A tryptophan in a loop, with a second tryptophan close by on a strand, marks this site on a DUF4399 domain-containing protein from Actinomycetes. The binder is a nanobody, numbered sequentially along its chain.

Target: MVPLPSQPPPSLVVDAPLPDQLAMGLVVLRYRAENLRIVPVYGPAALDVSPRIGHIHVTVDDAAWHWADGSGEPLIIQSLPPGPHKVWIGLADPTHKILDQKTVNFVVPVHNGHH

Starting design: QVKLQQSGGGLVQPGGSLRLSCAASESDFSLRALGWYRQAPGNQRELVATINFIDKTKYADSVKGRFTISRDNAKNTVYLQMNNLEPGDTAVYYCNLIIAKSPRSFINYWGQGTQVTVSS

Folding the sequences together gives this model.
Amino acid sequence: MVPLPSQPPPSLVVDAPLPDQLAMGLVVLRYRAENLRIVPVYGPAALDVSPRIGHIHVTVDDAAWHWADGSGEPLIIQSLPPGPHKVWIGLADPTHKILDQKTVNFVVPVHNGHH
Amino acid sequence: QVKLQQSGGGLVQPGGSLRLSCAASESDFSLRALGWYRQAPGNQRELVATINFIDKTKYADSVKGRFTISRDNAKNTVYLQMNNLEPGDTAVYYCNLIIAKSPRSFINYWGQGTQVTVSS
Repeated sequence: MVPLPSQPPPSLVVDAPLPDQLAMGLVVLRYRAENLRIVPVYGPAALDVSPRIGHIHVTVDDAAWHWADGSGEPLIIQSLPPGPHKVWIGLADPTHKILDQKTVNFVVPVHNGHH
Repeated sequence: QVKLQQSGGGLVQPGGSLRLSCAASESDFSLRALGWYRQAPGNQRELVATINFIDKTKYADSVKGRFTISRDNAKNTVYLQMNNLEPGDTAVYYCNLIIAKSPRSFINYWGQGTQVTVSS
């Protein structure tokens, strides 16, 4: 067990959307956290877990709302209209304090036959 | 379920100020997106201002520089400070709280509405 003060700082890495899925209008974002394990465990007592645990928060296109995701699975976002978009991802501790963040910008193409 | 209780409306002269309040029965208030909307007779409800969980704000163009949204997480309350009011600001104002569970699943909660009337 590594003491919390001596651990390297947590950081977030987010990949560009998977290109084949984006071409079909499906946004798939892979991500990982360095020096933090993504798990769906929350609350102040979870701050004592070592190595660090946490989760992410996600906002699409500067929407006022967001959601939390502790699954560690790739983010899947459907049904965005054609044109430019962005996704903000915040890496958070179990009390929802933001530790790092990234924004991914991309363009959703126009689809033939899509309704 | 979330309950939103509004207060602070009324009649004011042009150029005047009002502060709207909206108190929420919500244990995770600090995580929520909050907003103010307004609806004048014969019009659709329109966005006035939003504030997200990290205090990032957005405003309708018609109110920028005159209105300020803020939140007090200790009191579970969102505010709209309205300065330099114009007759075009006359409407019923609604506070809004959003709980999101996924990119496709979110729930809007609305306050009961507060009348704001700007006339001489």

Every structure and binding effect described here is computed, and none is measured. Each round makes substitutions in the incumbent, the best design so far, and is compared with it.

Round 1. The starting design has no reliable pose, so its contacts are unknown. What does A to L at position 33, in CDR1, do?

Result: The substitution is computed to be unfavorable. The pose stays uncertain, leaving no contacts to explain why.

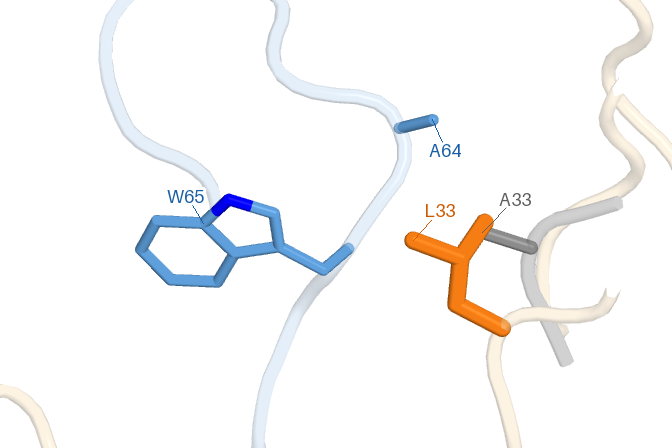
A to L at position 33 near target A64 and W65, with the old side chain gray, the new one orange and target residues blue. Here and below, any dashes link polar atoms that lie close in one sampled model; the text counts only contacts that most of the models share.

Round 2. Still without known contacts, what about P to F at position 103, in CDR3?

Result: Computed to be strongly favorable, this becomes the incumbent. A credible pose appears, with F103 against target V60, W65, W67 and L80 and its backbone hydrogen-bonded to W65. The ring probably anchors the loop in this hydrophobic patch.

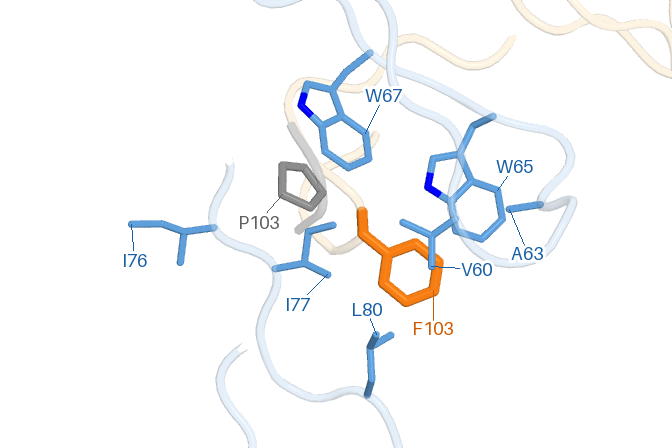
P to F at position 103 with target V60, W65, W67 and L80.

Round 3. Binder I98 and A100 touch target W65, while binder R104 hydrogen-bonds to the backbone of target S79. What follows from I to L at position 98, A to T at 100 and R to K at 104?

Result: The set is computed to be strongly unfavorable. The pose becomes uncertain, and no single substitution can be blamed.

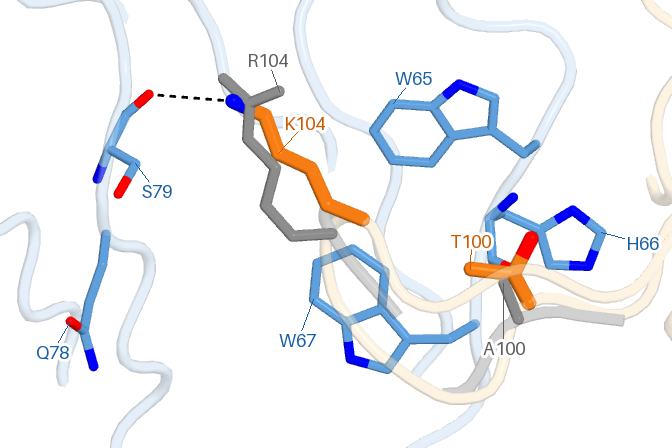
A to T at position 100 and R to K at 104 with target W65, Q78 and S79.

Round 4. Binder F53, in CDR2, rests against target H57, H66, W88 and I98. How does F to L at position 53 fare?

Result: Leucine is computed to be highly unfavorable, leaving no dependable pose. This ring-rich patch probably needs a broad, flat partner.

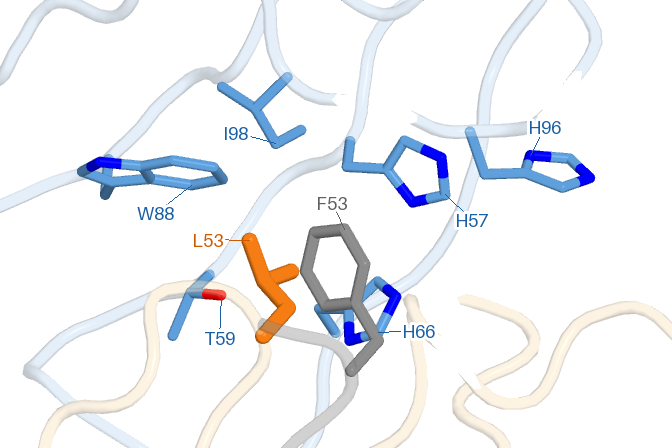
F to L at position 53 with target H57, H66, W88 and I98.

Round 5. Binder A33 and F106 touch target W65, and binder K56 forms a salt bridge with target D62. What about A to K at position 33, K to R at 56 and F to N at 106?

Result: Together they are computed to be very unfavorable, and the pose is unresolved. Crowding W65 with lysine is one possible cause.

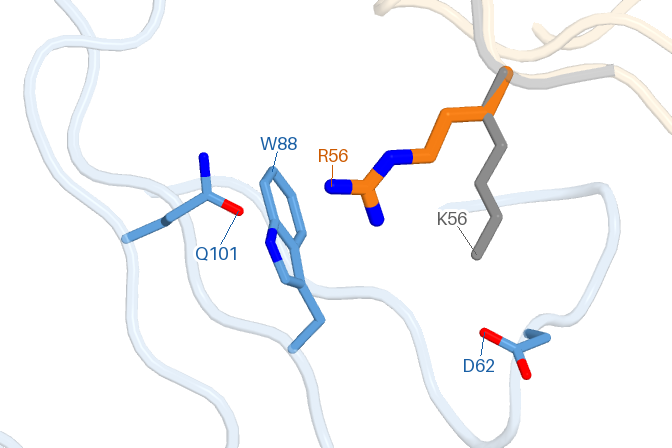
K to R at position 56 near target D62, with the variant laid onto the earlier pose.

Round 6. Binder L31, in CDR1, leans on target H96. What does L to K at position 31 do?

Result: This is computed to be sharply unfavorable, with no trustworthy pose. A flexible, charged chain may replace leucine's nonpolar contact poorly.

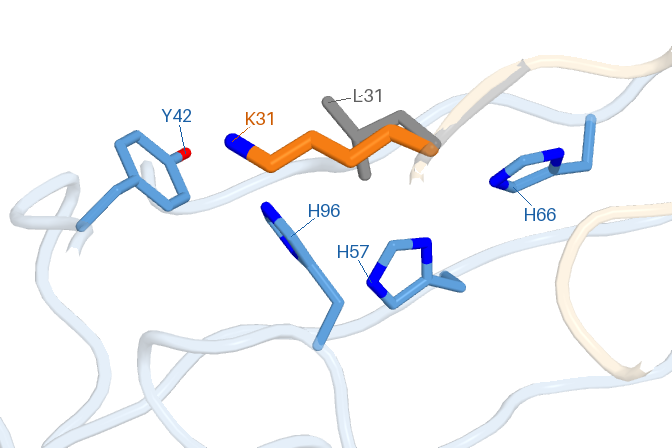
L to K at position 31 near target H57, H66 and H96, with the variant laid onto the earlier pose.

Round 7. Binder A100 sits against target W65. What comes of A to P at position 100?

Result: Proline is computed to be strongly unfavorable, and the pose is in doubt. Its restricted backbone may distort CDR3.

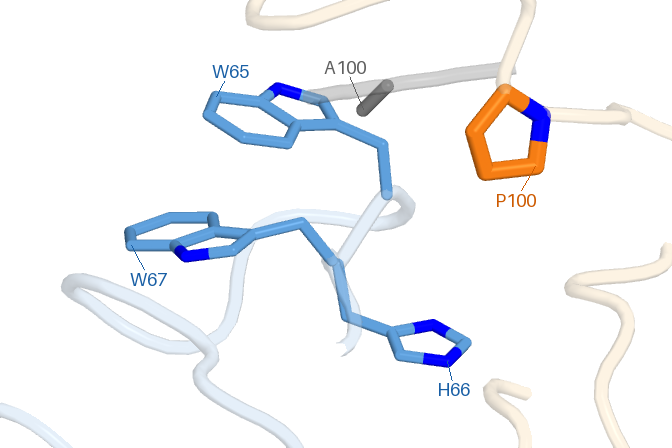
A to P at position 100 with target W65, H66 and W67.

Round 8. Binder S102 grazes target W65 and W67. How does S to N at position 102 compare?

Result: It is computed to be unfavorable. N102 presses on target W67, while binder F103 gains target I77 but loses its hydrogen bond to W65. The larger side chain may shift the loop.

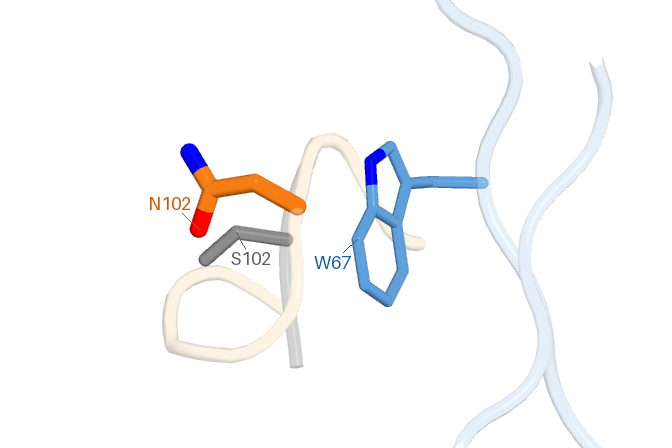
S to N at position 102 with target W67.

Round 9. Binder F103 contacts target V60, W65, W67 and L80, with a backbone hydrogen bond to W65. What about F to L at position 103?

Result: The effect is computed to be very unfavorable. L103 reaches only target W67 and I77, and the hydrogen bond disappears, suggesting that hydrophobicity alone is insufficient.

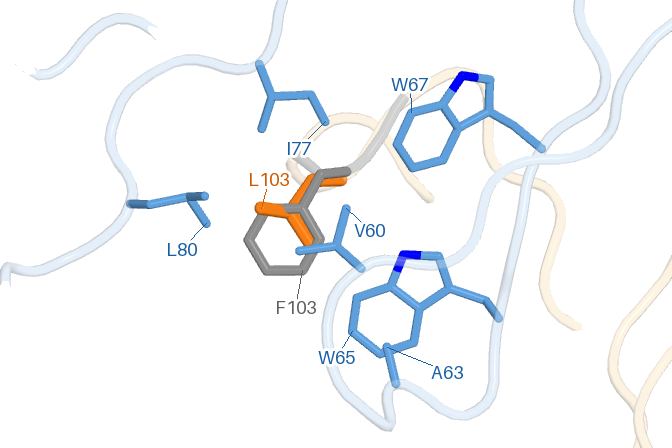
F to L at position 103 with target V60, W65, W67, I77 and L80.

Round 10. From the same contacts, what does F to Y at position 103 do?

Result: Tyrosine is computed to be about neutral, so the incumbent stays. Y103 keeps phenylalanine's contacts and hydrogen bond, implying that the ring matters and the hydroxyl is tolerated.

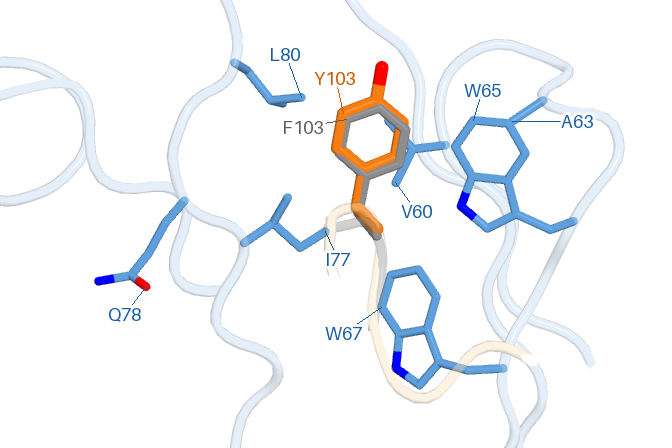
F to Y at position 103 with target V60, W65, W67 and L80.

Round 11. Binder K101 brushes target W67, R104 bonds to target S79, and F106 touches target W65. What follows from K to P at position 101, R to D at 104 and F to K at 106?

Result: The combination is computed to be roughly neutral and is not kept. P101 skims target W67 and A68, D104 skims Q78, and K106 still lies against W65. Binder N52 gains target A64, and F103 gains I77 while losing its hydrogen bond. Position 106 apparently can do without a ring in this setting.

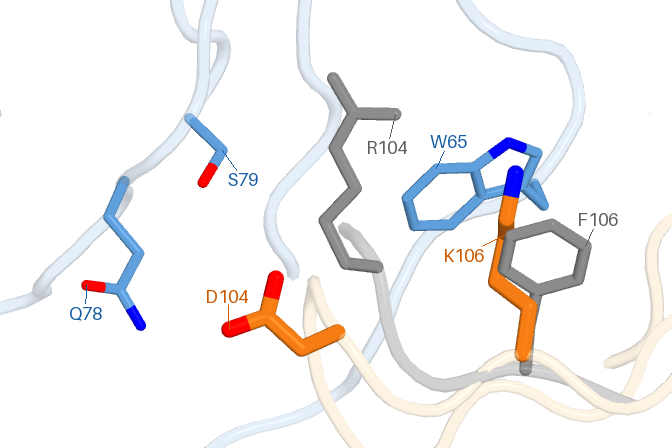
R to D at position 104 and F to K at 106 with target W65, Q78 and S79.

Round 12. Binder F53 meets target H57, H66, W88 and I98; binder I98 touches target W65; binder S102 grazes W65 and W67. What about F to W at position 53, I to S at 98 and S to A at 102?

Result: The trio is computed to be highly unfavorable. No convincing pose remains, and this round cannot separate their effects.

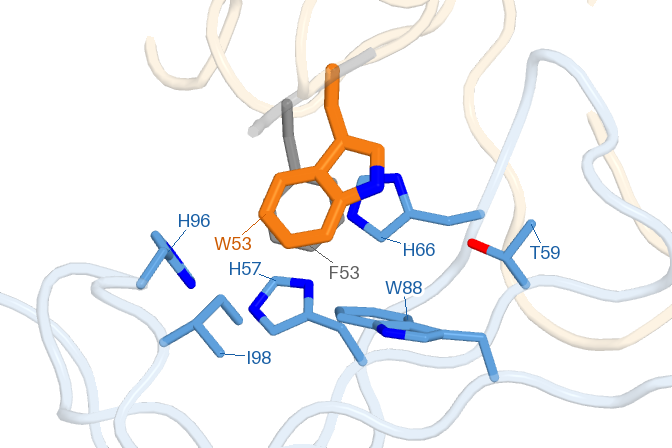
F to W at position 53 with target H57, H66, W88 and I98.

Round 13. Binder F103 still spans target V60, W65, W67 and L80. How does F to A at position 103 fare?

Result: Alanine is computed to be unfavorable. Only the contact with target W67 survives, again pointing to the ring's value. The contacts do not explain why leucine fares worse.

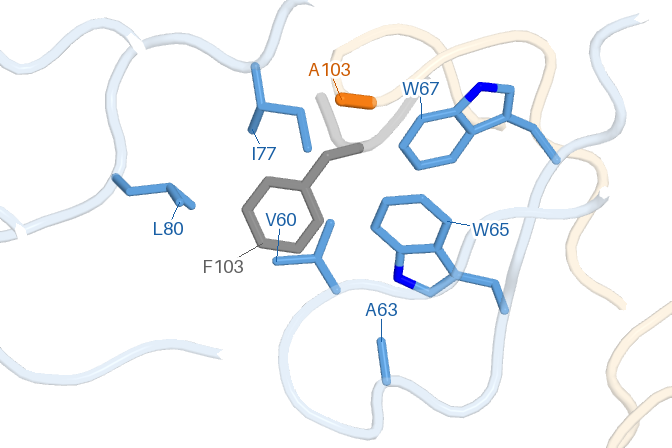
F to A at position 103 with target V60, W65, W67 and L80.

Round 14. Binder L31 touches target H96. What does L to F at position 31 do?

Result: The substitution is computed to be unfavorable. Yet F31 contacts target H57, H66, A68 and H96 and makes a backbone hydrogen bond to H66, so the contacts do not account for the loss.

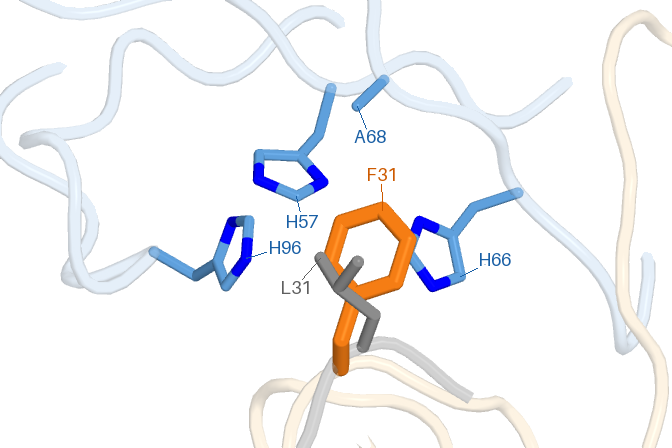
L to F at position 31 with target H57, H66, A68 and H96.

Round 15. Binder F53 rests against target H57, H66, W88 and I98. What about F to W at position 53 alone?

Result: Tryptophan is computed to be favorable and joins the incumbent. W53 keeps the same partners, probably covering them more fully, although binder I54 loses target W88. Round 12's loss therefore likely involves its other substitutions.

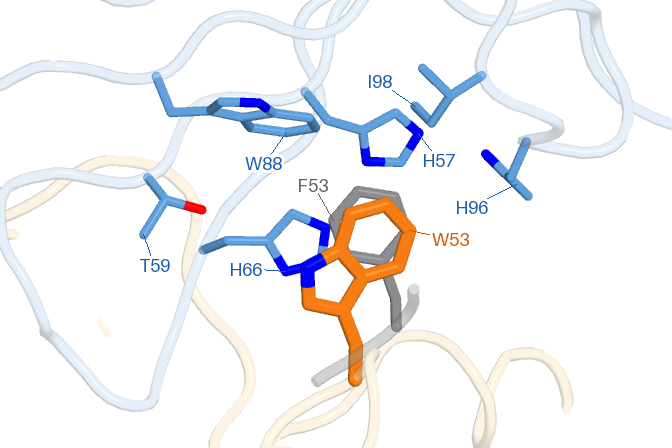
F to W at position 53 with target H57, H66, W88 and I98.

Round 16. Binder I98 touches target W65. What comes of I to T at position 98?

Result: This is computed to be strongly unfavorable. T98 keeps that contact and binder T50 gains target A64, but F103 and R104 lose their hydrogen bonds to target W65 and S79. CDR3 may sit differently.

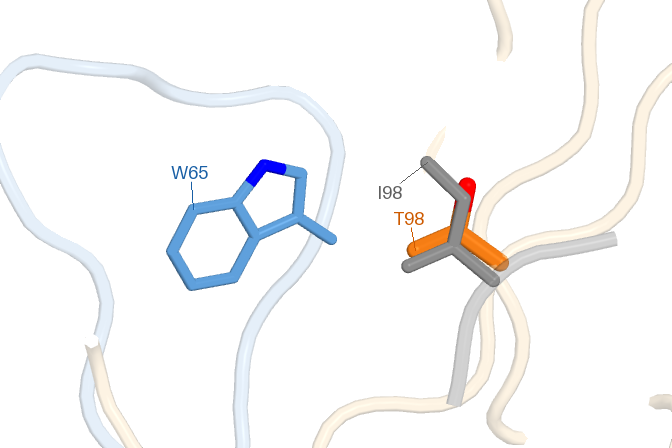
I to T at position 98 with target W65.

Round 17. Binder I98 and F106 touch target W65, and R104 bonds to target S79. What about I to T at position 98, R to H at 104 and F to R at 106?

Result: Computed to be favorable, all three enter the incumbent. T98 and R106 lie against W65, and H104 touches target Q78 and hydrogen-bonds to its backbone, though F103 loses its bond to W65. Threonine's effect evidently depends on one or both companions, and neither can be credited alone.

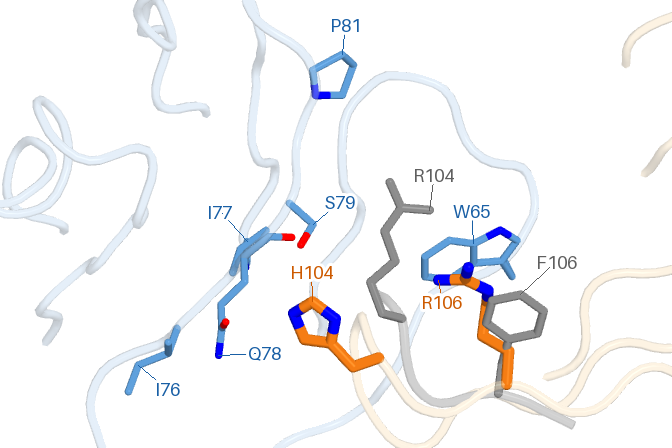
R to H at position 104 and F to R at 106 with target W65, Q78 and S79.

Round 18. Binder L31 touches target H96, A33 touches target A64 and W65, and R106 touches W65. What follows from L to F at position 31, A to S at 33 and R to D at 106?

Result: The group is computed to be very unfavorable, with no reliable pose. F31 is already suspect from round 14, and the added polar groups may suit W65 poorly.

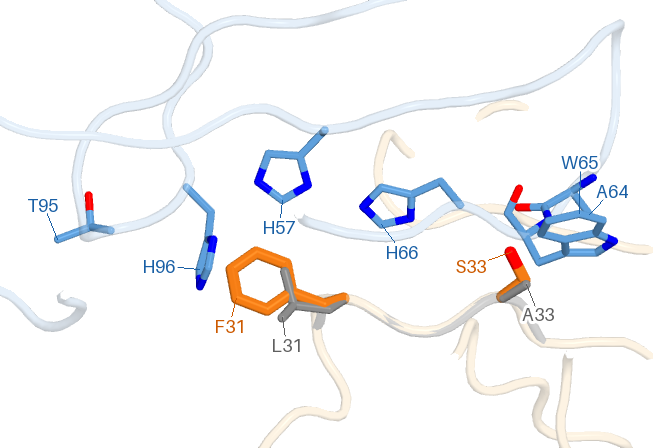
L to F at position 31 and A to S at 33 near target A64, W65 and H96, with the variant laid onto the earlier pose.

Round 19. Binder L31 still leans on target H96. How does L to G at position 31 fare?

Result: Glycine is computed to be sharply unfavorable. G31 merely brushes target H66, and losing the side chain probably leaves a gap beside H96.

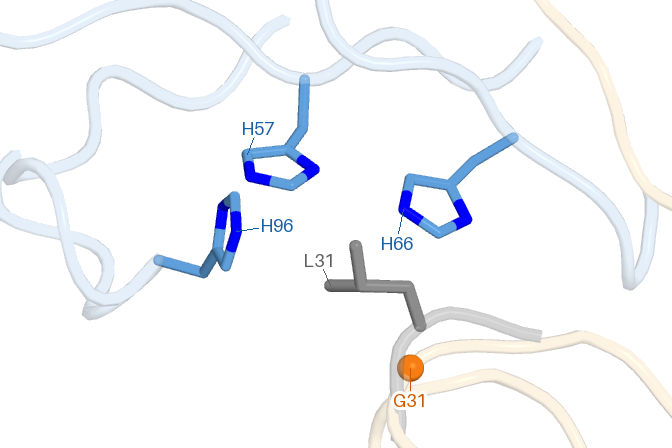
L to G at position 31 with target H57, H66 and H96.

The best design overall comes from round 17. It carries W53, T98, F103, H104 and R106, has a confidently modelled interface, and is computed to be far more favorable than the start.

Final design: QVKLQQSGGGLVQPGGSLRLSCAASESDFSLRALGWYRQAPGNQRELVATINWIDKTKYADSVKGRFTISRDNAKNTVYLQMNNLEPGDTAVYYCNLTIAKSFHSRINYWGQGTQVTVSS

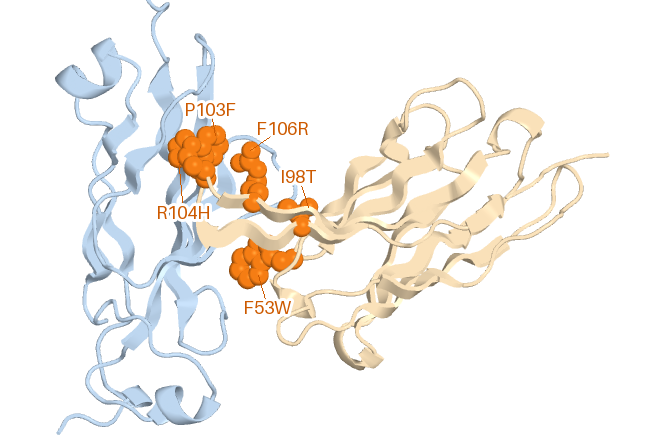
The whole final complex, with the target pale blue, the binder pale orange and side chains that differ from the start as orange spheres.

The predictions favor two aromatic anchors on the binder: phenylalanine or tyrosine at position 103, against target V60, W65, W67, I77 and L80, and tryptophan at 53, against target H57, H66, W88 and I98. Around target W65 they favor keeping alanine at binder positions 33 and 100, with T98 and R106 adopted together with H104, which bonds to the backbone of target Q78. Leucine is the best residue tried at 31, beside target H96. Binder T50 and N52 on target A64, and K58 on target D62, complete the modelled interface but are untested.

The predictions argue against leucine at either anchor, alanine at 103, proline at 100, asparagine at 102, leucine at 33, threonine at 98 on its own, and lysine, phenylalanine or glycine at 31. Extra contacts alone do not guarantee better predicted binding.